Mutating a minibinder against a bacterial 5-formyltetrahydrofolate cyclo-ligase

The target, 5-formyltetrahydrofolate cyclo-ligase: MSVIAETKALRRQIRALAAKPDWDLLARYDLLGKKTPPTLHERVWRRIRRLLASVGLISPHVTRYPWLSTLKHRPVSADVKTVMIWALGADRHQLRAACEGLSKKLQGGDDLAPVLVTDIADFAFYSRLGWLVEYVPSLSGEGPSLQQRKQAYLAWRYRDAMVVPLSAGLASDAEWHALLKSS

The starting binder: DEEEEEDELLDAFIAALIELGIARAKKRLKGSGFSEERREFIEFFILDLLTSIVQKIYDKVRAVIRILRGR

The predicted pose of the binder on its target:
């Protein structure tokens, strides 16, 4: 199956999952759904936070307030399009290889903000990658699993995002650009 | 090679702690009187918060562990 066909099938699946119950509380806190132009202050602060995240220097007092809102969940401006990478069911080597390929592709793109959806506990890699990571662990229990419930939530939360499969990271440049145009 | 094995052990330990924390939160929220949507929001928010914290501190924790092991 080509990456183009895989992407179309995935996008159809995600749209079906986004049929959701009433998320009134989450709609109030859905910072990614708001599209406003960034201020100069927000652009400067975003760069400072990225620098601090790269070296791991955050004071305890600053982290108490951000614990209820992560620094990586800043609203996406009208200039920045979110790319949700759906990586559930991959193995560790496939995940790392594809994400490294996506990282290179995204460096060439200027206003794409990645969100990795993964069920793999590879925090060593995620700390180096520096992307927003939505970790979806498999937990046993009564009723729908946490993984199933979080998948529906993520489909709703990132409903305005460009969805790509993990295999998009290994796609040719022509295939990648085709995925960008079809979104 | 030994560093990759150590990272895998640390990653597995962290994953277990996150899963334990979510399981305990879910159990306590059952008796809370919150709606199912609010309980789900709190569970997902805690999971996102724990993941974000791990990403921020991972290299520091790994460095401390290596010092304690004499590396």
């Amino acid at each position: 199956m080509s990456v183009i066909a895989e992407t179309k099938a995935l996008r159809r699946q995600i749209r079906a999952l986004a049929a959701k119950p009433d998320w009134d509380l989450l709609a109030r806190y859905d910072l990614l759904g708001k599209k406003t132009p960034p201020t100069l202050h927000e652009r400067v602060w975003r760069r400072i936070r990225r620098l601090l995240a790269s070296v791991g220097l955050i004071s305890p007092h600053v982290t108490r307030y951000p614990w209820l809102s992560t620094l990586k969940h800043r609203p996406v401006s009208a200039d920045v399009k979110t790319v949700m990478i759906w990586a559930l069911g991959a193995d560790r080597h496939q995940l790392r290889a594809a994400c490294e390929g996506l990282s290179k592709k995204l460096q060439g793109g200027d206003d794409l903000a990645p969100v990795l959806v993964t069920d793999i506990a590879d925090f060593a890699f995620y700390s180096r990658l520096g992307w927003l990571v939505e970790y979806v662990p498999s937990l046993s229990g009564e009723g729908p699993s946490l993984q199933q419930r979080k998948q529906a939530y993520l489909a709703w939360r990132y409903r305005d995002a460009m969805v790509v499969p993990l295999s998009a990271g290994l796609a040719s440049d022509a295939e990648w650009h085709a995925l960008l145009k079809s979104s | 090679d030994e560093e990759e094995e150590e990272d895998e052990l640390l990653d597995a330990f962290i994953a277990a702690l996150i899963e334990l924390g979510i399981a305990r939160a879910k159990k306590r929220l059952k008796g809370s009187g919150f709606s199912e949507e609010r309980r789900e929001f709190i569970e997902f928010f805690i999971l996102d918060l724990l993941t974000s914290i791990v990403q921020k501190i991972y290299d520091k924790v790994r460095a401390v562990i290596r010092i304690l092991r004499g590396r």

All structures and binding effects here are computed predictions that experiments would have to confirm.

1. Q: Binder E37 lies against target D22 and hydrogen-bonds to the backbone of target W23. Binder D48 forms salt bridges with target K150 and R157 but sits near target E134. Would E37S with D48G likely compromise the binder's hold?

A: Unlikely; the hold would probably tighten, and this becomes the running best. S37 hydrogen-bonds to target D22, G48 makes no lasting contact, and binder F45 picks up target L32. Each mutation removes an acid from beside a target acid, which may outweigh the lost salt bridges.

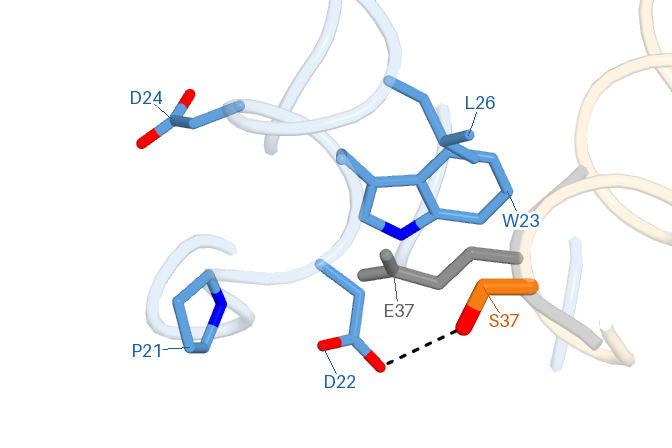
E37S near target D22 and W23, with the old side chain gray, the new one orange and target residues blue. Only one of the repeated predictions is pictured each time, with dashes for its possible hydrogen bonds; the text goes by what most predictions agree on, which may be fewer bonds.

2. Q: Binder A15 grazes target A121, F123 and Y135. Binder E40 rests on target W23 and pairs with R149, while binder Y58 lies on target F123, A124 and S127. What is the predicted net effect of A15M, E40N and Y58L?

A: A large loss in modelled binding. No reliable pose emerges, so contacts cannot tell us which mutation is responsible.

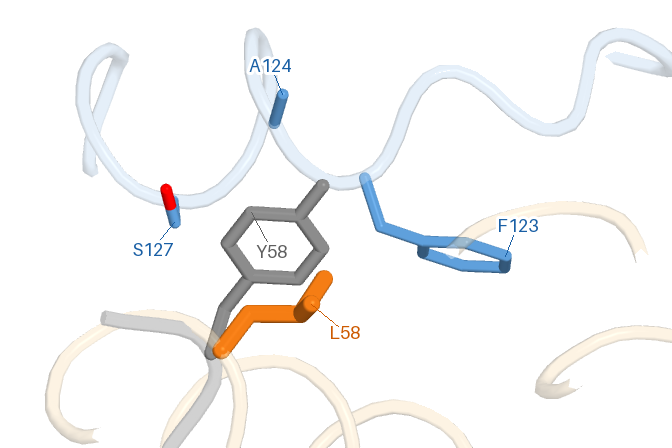
Y58L laid onto the earlier design's pose, with target F123, A124 and S127.

3. Q: Binder F44 nestles among target W23, L146, R149, K150 and Y153, and binder F45 touches target L32 and L71. Would F44A with F45Y be expected to disrupt binding?

A: No, predicted binding looks about the same, and the running best stays. A44 still meets target K150 and Y153 and adds a backbone hydrogen bond to K150. Y45 lies on target L31, L68 and L71, while binder E40 loses its salt bridge. The ring at 44 appears dispensable, at least in this combination.

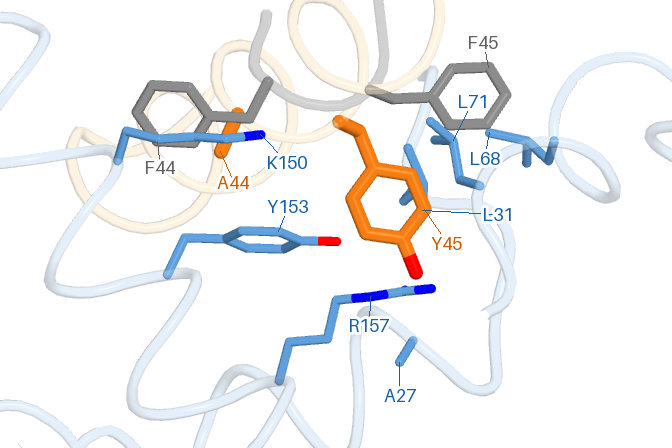
F45Y and F44A, with target L31, L68, L71, K150 and Y153.

4. Q: Binder R38 leans on target L26 and L31, binder E40 pairs with target R149, and binder F44 sits between target W23 and Y153. Is the target predicted to be bound less tightly after R38K, E40Q and F44V?

A: No, about equally tightly in the model, so nothing is kept. K38 only brushes the target, Q40 touches target R149 without a salt bridge, and V44 retains target R149, K150 and Y153. A new hydrogen bond from binder D59 to target S127 may offset some losses.

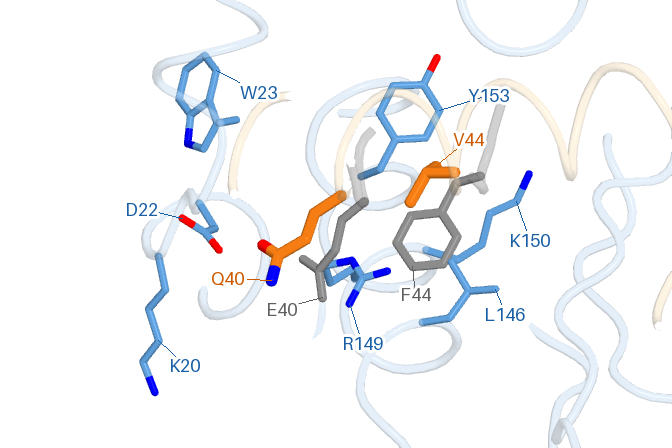
F44V and E40Q, with target W23, R149, K150 and Y153.

5. Q: Binder D11 pairs with target R92 and hydrogen-bonds to the backbone of target F123 and A124. Binder T51 rests on target V133 and Y135, and binder D59 skims target S127. Is D11N with T51Y and D59F a predicted gain of affinity?

A: No, predicted affinity falls sharply, and no dependable pose remains. Asparagine cannot form the salt bridge, and tyrosine may be too large for threonine's place, but these explanations are guesses.

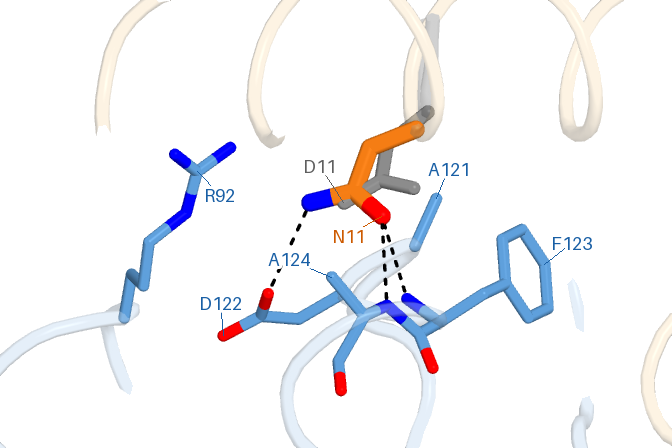
D11N, with target R92, D122, F123 and A124.

6. Q: Binder S37 hydrogen-bonds to target D22, binder R38 lies along target L26 and L31, and binder S52 has no consistent partner. Would S37F, R38L and S52H likely compromise the hold?

A: Yes, probably severely. The variant cannot be placed with confidence. Phenylalanine cannot replace serine's side-chain hydrogen bond, although either of the other mutations could matter as much.

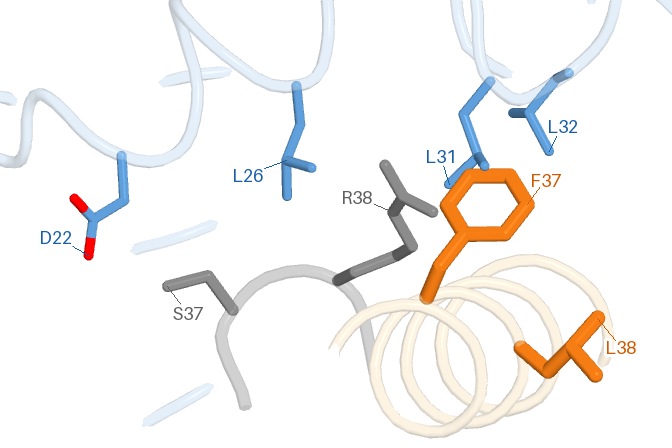
S37F and R38L laid onto the earlier design's pose, with target D22, L26 and L31.

7. Q: Binder E43 forms a salt bridge with target R149, and binder Y58 covers target F123, A124 and S127. What net effect on binding is expected from E43L and Y58M?

A: A predicted net loss. L43 has no stable contact, while M58 keeps tyrosine's neighbors. The missing salt bridge is the most visible cost, though a flexible methionine may also fit less well than a flat ring.

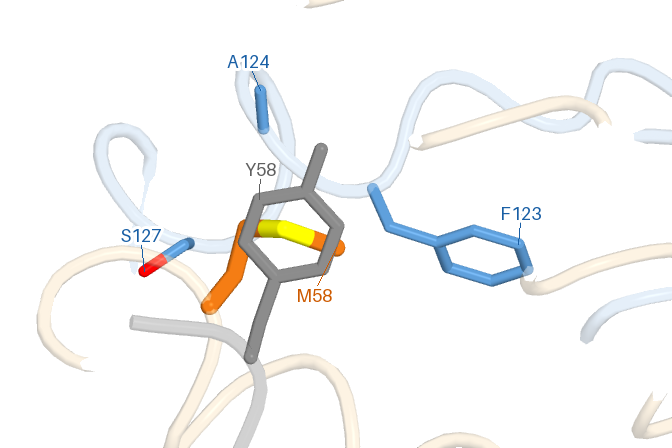
Y58M, with target F123, A124 and S127.

8. Q: Binder A15 sits just within reach of target A121, binder E40 pairs with target R149, and binder Y58 spans target F123, A124 and S127. Would A15E, E40R and Y58W disrupt binding in the model?

A: Yes, predicted binding is badly disrupted. E15 touches target A121, W58 loses target S127, and R40 puts a positive charge beside target R149. Turning attraction into repulsion is a plausible cause, though it is not tested alone.

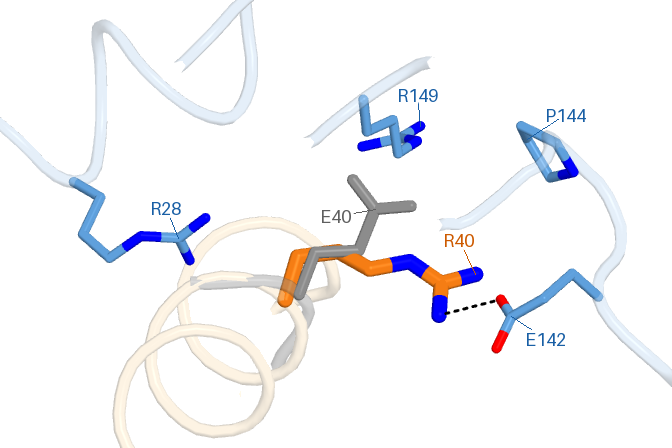
E40R near target R149, with the old binder laid onto the new pose.

9. Q: Binder D11 engages target R92 and the nearby backbone, binder E19 touches target L139, and binder F44 contacts target L146, K150 and Y153, among others. Should we expect looser binding after D11M, E19M and F44W?

A: Yes, much looser by prediction, with no trustworthy pose. Methionine cannot reproduce the polar bonds of D11, and tryptophan may crowd a spot that accepts alanine and valine.

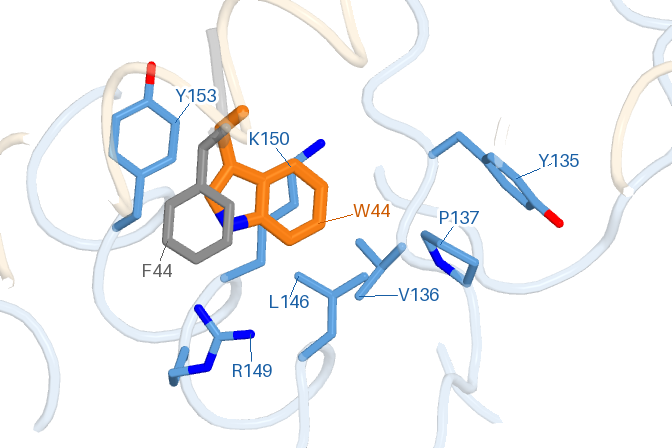
F44W laid onto the earlier design's pose, with target L146, R149, K150 and Y153.

10. Q: Binder S37 bonds to target D22, binder R38 rests on target L26 and L31, and binder F44 reaches from target W23 to Y153. Do S37D, R38A and F44M give a computed gain of affinity?

A: No, they reduce predicted affinity. D37 finds a salt bridge with target K20, A38 touches target D30, and M44 keeps phenylalanine's neighbors except target W23. Binder E40 loses its salt bridge, but it also does in step 3 without harm, so the contacts leave the cause unclear.

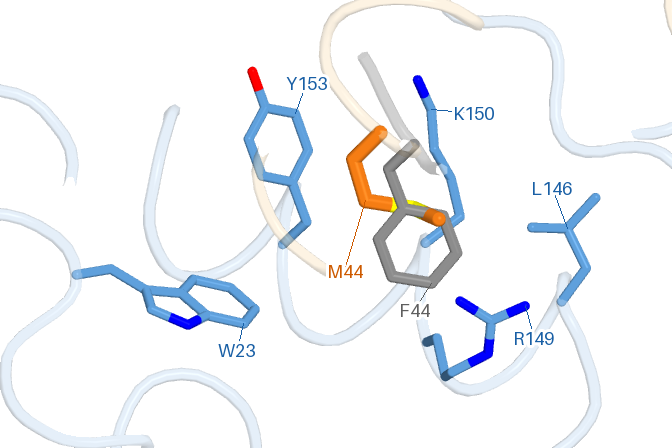
F44M, with target W23, L146, R149, K150 and Y153.

11. Q: Binder S37 hydrogen-bonds to target D22, and binder L47 tucks against target Y135, P137 and K150. Would S37E with L47F likely compromise the hold?

A: Yes, the modelled hold weakens greatly. The restored E37 only grazes target W23 and L26. F47 adds target L146, but binder T51 loses target V133 and binder L49 loses target W67. The larger ring may push this helix out of place, compounding the lost hydrogen bond.

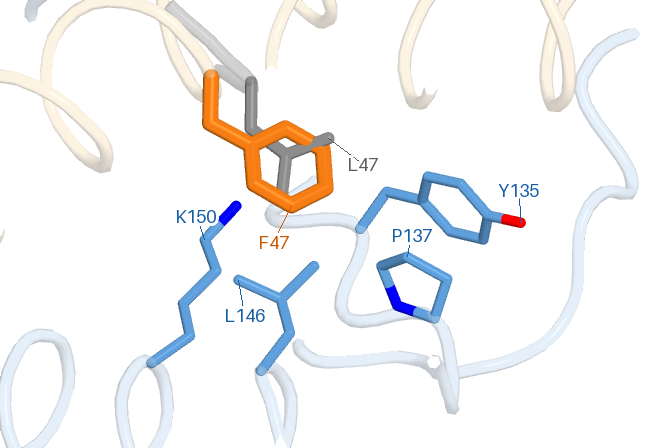
L47F, with target Y135, P137, L146 and K150.

12. Q: Binder I18 sits against target F123 and Y135, and binder E40 touches target W23 while pairing with R149. What is the computed net effect of I18L and E40M?

A: A large predicted loss in binding. L18 keeps both aromatic neighbors and M40 still touches target R149, but neither binder position 40 nor E43 now forms a salt bridge with it. Step 4 tolerates a neutral residue at 40, so leaving that arginine wholly unpaired may be the problem. Leucine's different branching could also contribute.

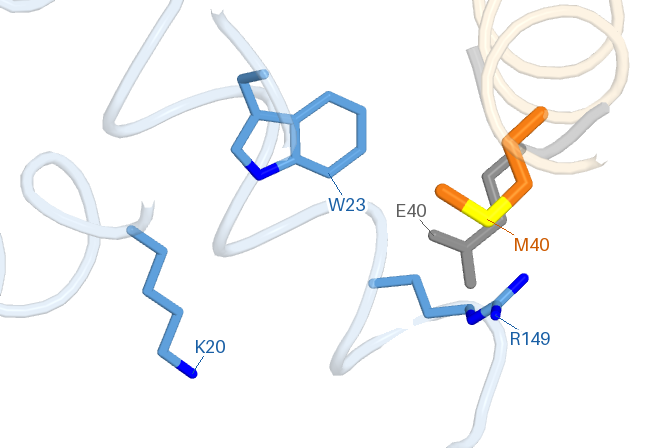
E40M, with target K20, W23 and R149.

13. Q: Binder A23 has no regular target contact, binder E40 pairs with target R149, and binder F45 lies on target L32 and L71. Would A23R, E40D and F45E be expected to disrupt binding?

A: No, they enhance predicted binding, and all three enter the running best. The pose shifts. R23 brushes target L139 and S140, D40 keeps the salt bridge, and E45 hydrogen-bonds to target Y153 and pairs with target R157. E45 thus supplies an acid to the arginine that binder D48 once engaged. That may explain the gain, though no variant isolates it.

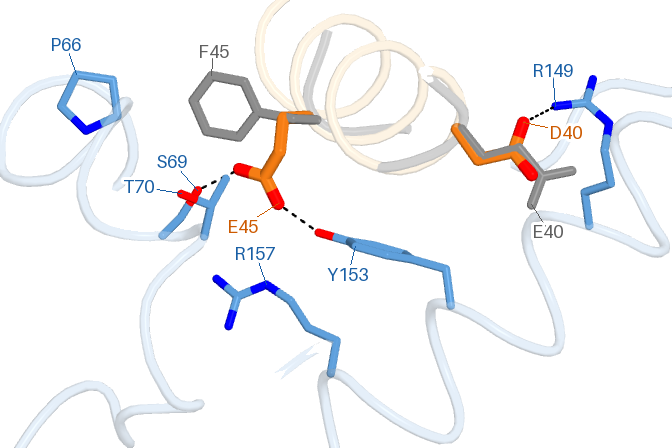
F45E and E40D, with target R149, Y153 and R157 and the old binder laid onto the new pose.

14. Q: Binder E8 skims target R92, binder D40 pairs with target R149, and binder I53 touches target I58. Is the target predicted to be bound less tightly after E8W, D40Q and I53W?

A: Yes, less tightly in the model. W8 lies against target R92, Q40 scarcely reaches target R149, and W53 finds no lasting partner. Since glutamine at 40 is tolerated in step 4, the cost may reflect the shifted pose or the tryptophans.

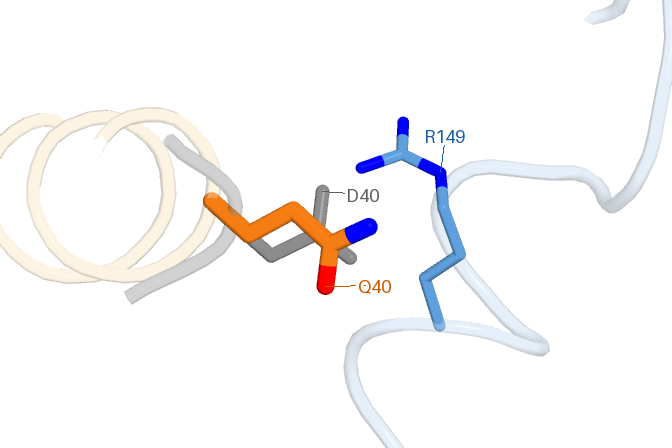
D40Q, with target R149.

15. Q: Binder L47 now sits among target Y135, P137, L146 and K150, while binder D59 grazes target S127. Is L47D with D59N a predicted gain of affinity?

A: No, computed affinity drops steeply. N59 still only grazes target S127. D47 forms a salt bridge with target K150 but gives up leucine's other neighbors, and binder E43 loses its bridge to target R149. A new charge pair seems poor compensation for hydrophobic packing here.

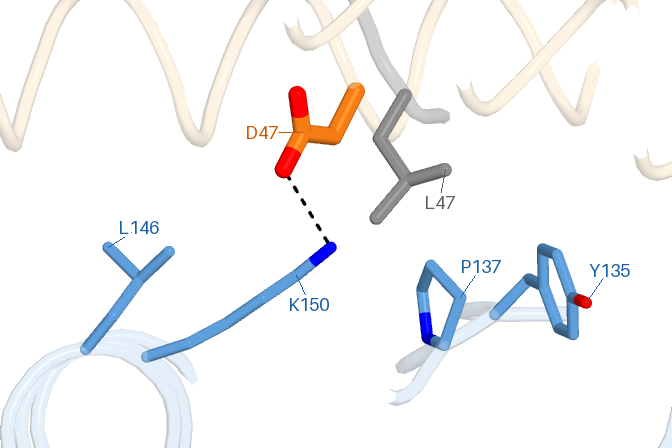
L47D, with target Y135, P137, L146 and K150.

16. Q: Binder L47 fills the space by target Y135, P137, L146 and K150, and binder L49 touches target V62. Would L47D with L49E likely compromise the hold?

A: Yes, and the predicted loss is large. D47 again contacts only target K150, and E49 meets target T70 instead of V62. Binder T51 and V54 lose target Y135 and F123, respectively, suggesting that replacing the leucines with acids loosens packing farther along the helix.

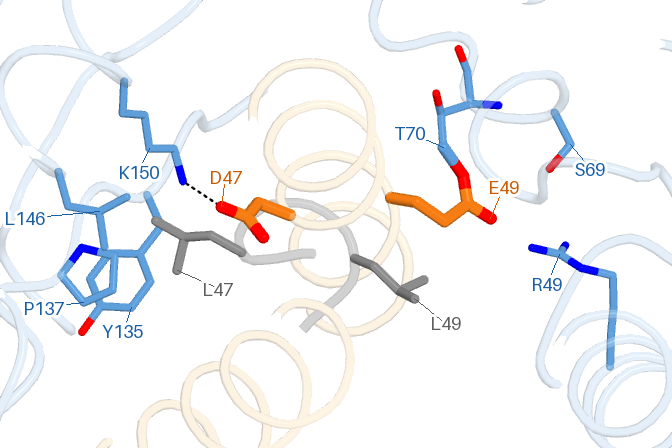
Binder L49E and L47D, with target T70, Y135, P137 and K150.

17. Q: Binder K26 sits near the like charge of target R149, binder R28 has no steady partner, and binder L47 rests by target Y135 and P137. What net effect is predicted for K26M, R28I and L47D?

A: A net loss in modelled binding, though milder than in the previous two steps. M26 touches target E142 and L146, I28 makes no lasting contact, and D47 pairs with target K150. Removing the repulsion at 26 may soften the penalty. Still, every L47D variant falls behind and loses the binder's E43 salt bridge.

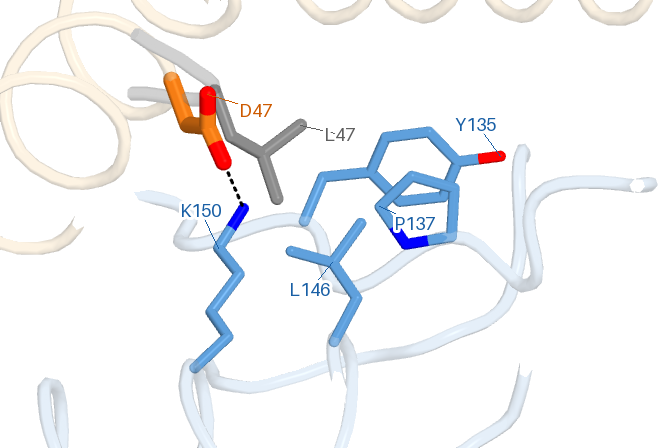
L47D, with target Y135, P137, L146 and K150.

18. Q: Binder E19 touches target L139, binder F44 lies on target L146, R149, K150 and Y153, and binder K60 skims target V55, G56 and L57. Would E19M, F44L and K60M disrupt binding in the model?

A: Yes, predicted binding weakens, and the pose shifts. M19 adds target P137 and L146, L44 trades target L146 for W23, and M60 has no stable contact. Binder D7 loses target A124, and binder D11 loses its hydrogen bond to that residue's backbone. The shift may gain packing in one place at the expense of this polar anchor.

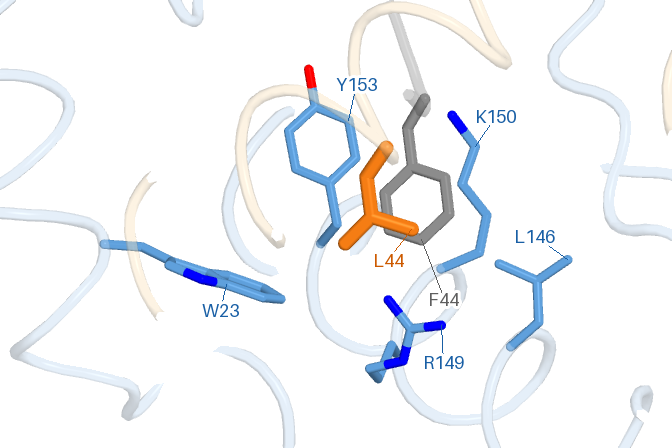
F44L, with target W23, R149, K150 and Y153.

The best design overall comes from step 13 and carries A23R, E37S, E40D, F45E and D48G. It is predicted to bind far better than the start, with a confidently modelled interface.

Its sequence: DEEEEEDELLDAFIAALIELGIRRAKKRLKGSGFSESRRDFIEFEILGLLTSIVQKIYDKVRAVIRILRGR

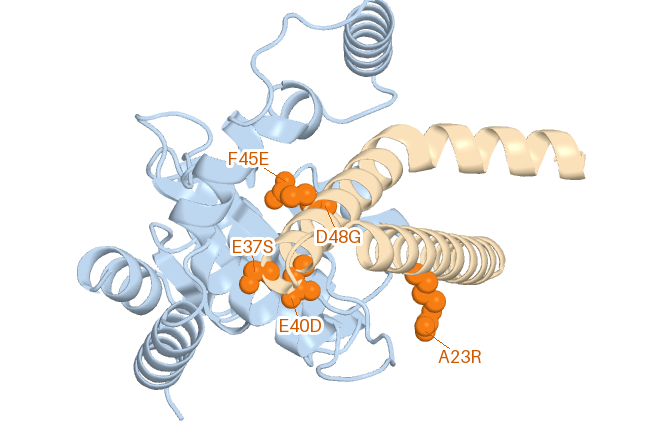
The final complex, with the target pale blue, the binder pale orange and side chains that differ from the start as orange spheres.

What does this target want from a binder? Because every step combines mutations, the lessons for single positions are inferences. The predictions favor a largely hydrophobic core, with binder I14, I18, V54 and Y58 around target F123, binder T51 on target V133 and Y135, and binder L47 against target Y135, P137 and L146. Leucine fares better at 47 than aspartate or phenylalanine. Binder F41 and F44 add packing around target Y153, although 44 can tolerate smaller side chains.

Around that core, the predictions favor acids facing the target's arginines: binder D11 for target R92, binder D40 and E43 for target R149, and binder E45 for target R157. Binder D11 and Q55 also hydrogen-bond to the target's backbone, and serine is the preferred residue tried at binder position 37.

The models argue against a positive charge at binder position 40, leaving target R149 unpaired, removing the acid at 11, or trading the leucine at 47 for a salt bridge. Variants with bulkier rings at 44, 47, 51 or 58 also all fare poorly in the predictions.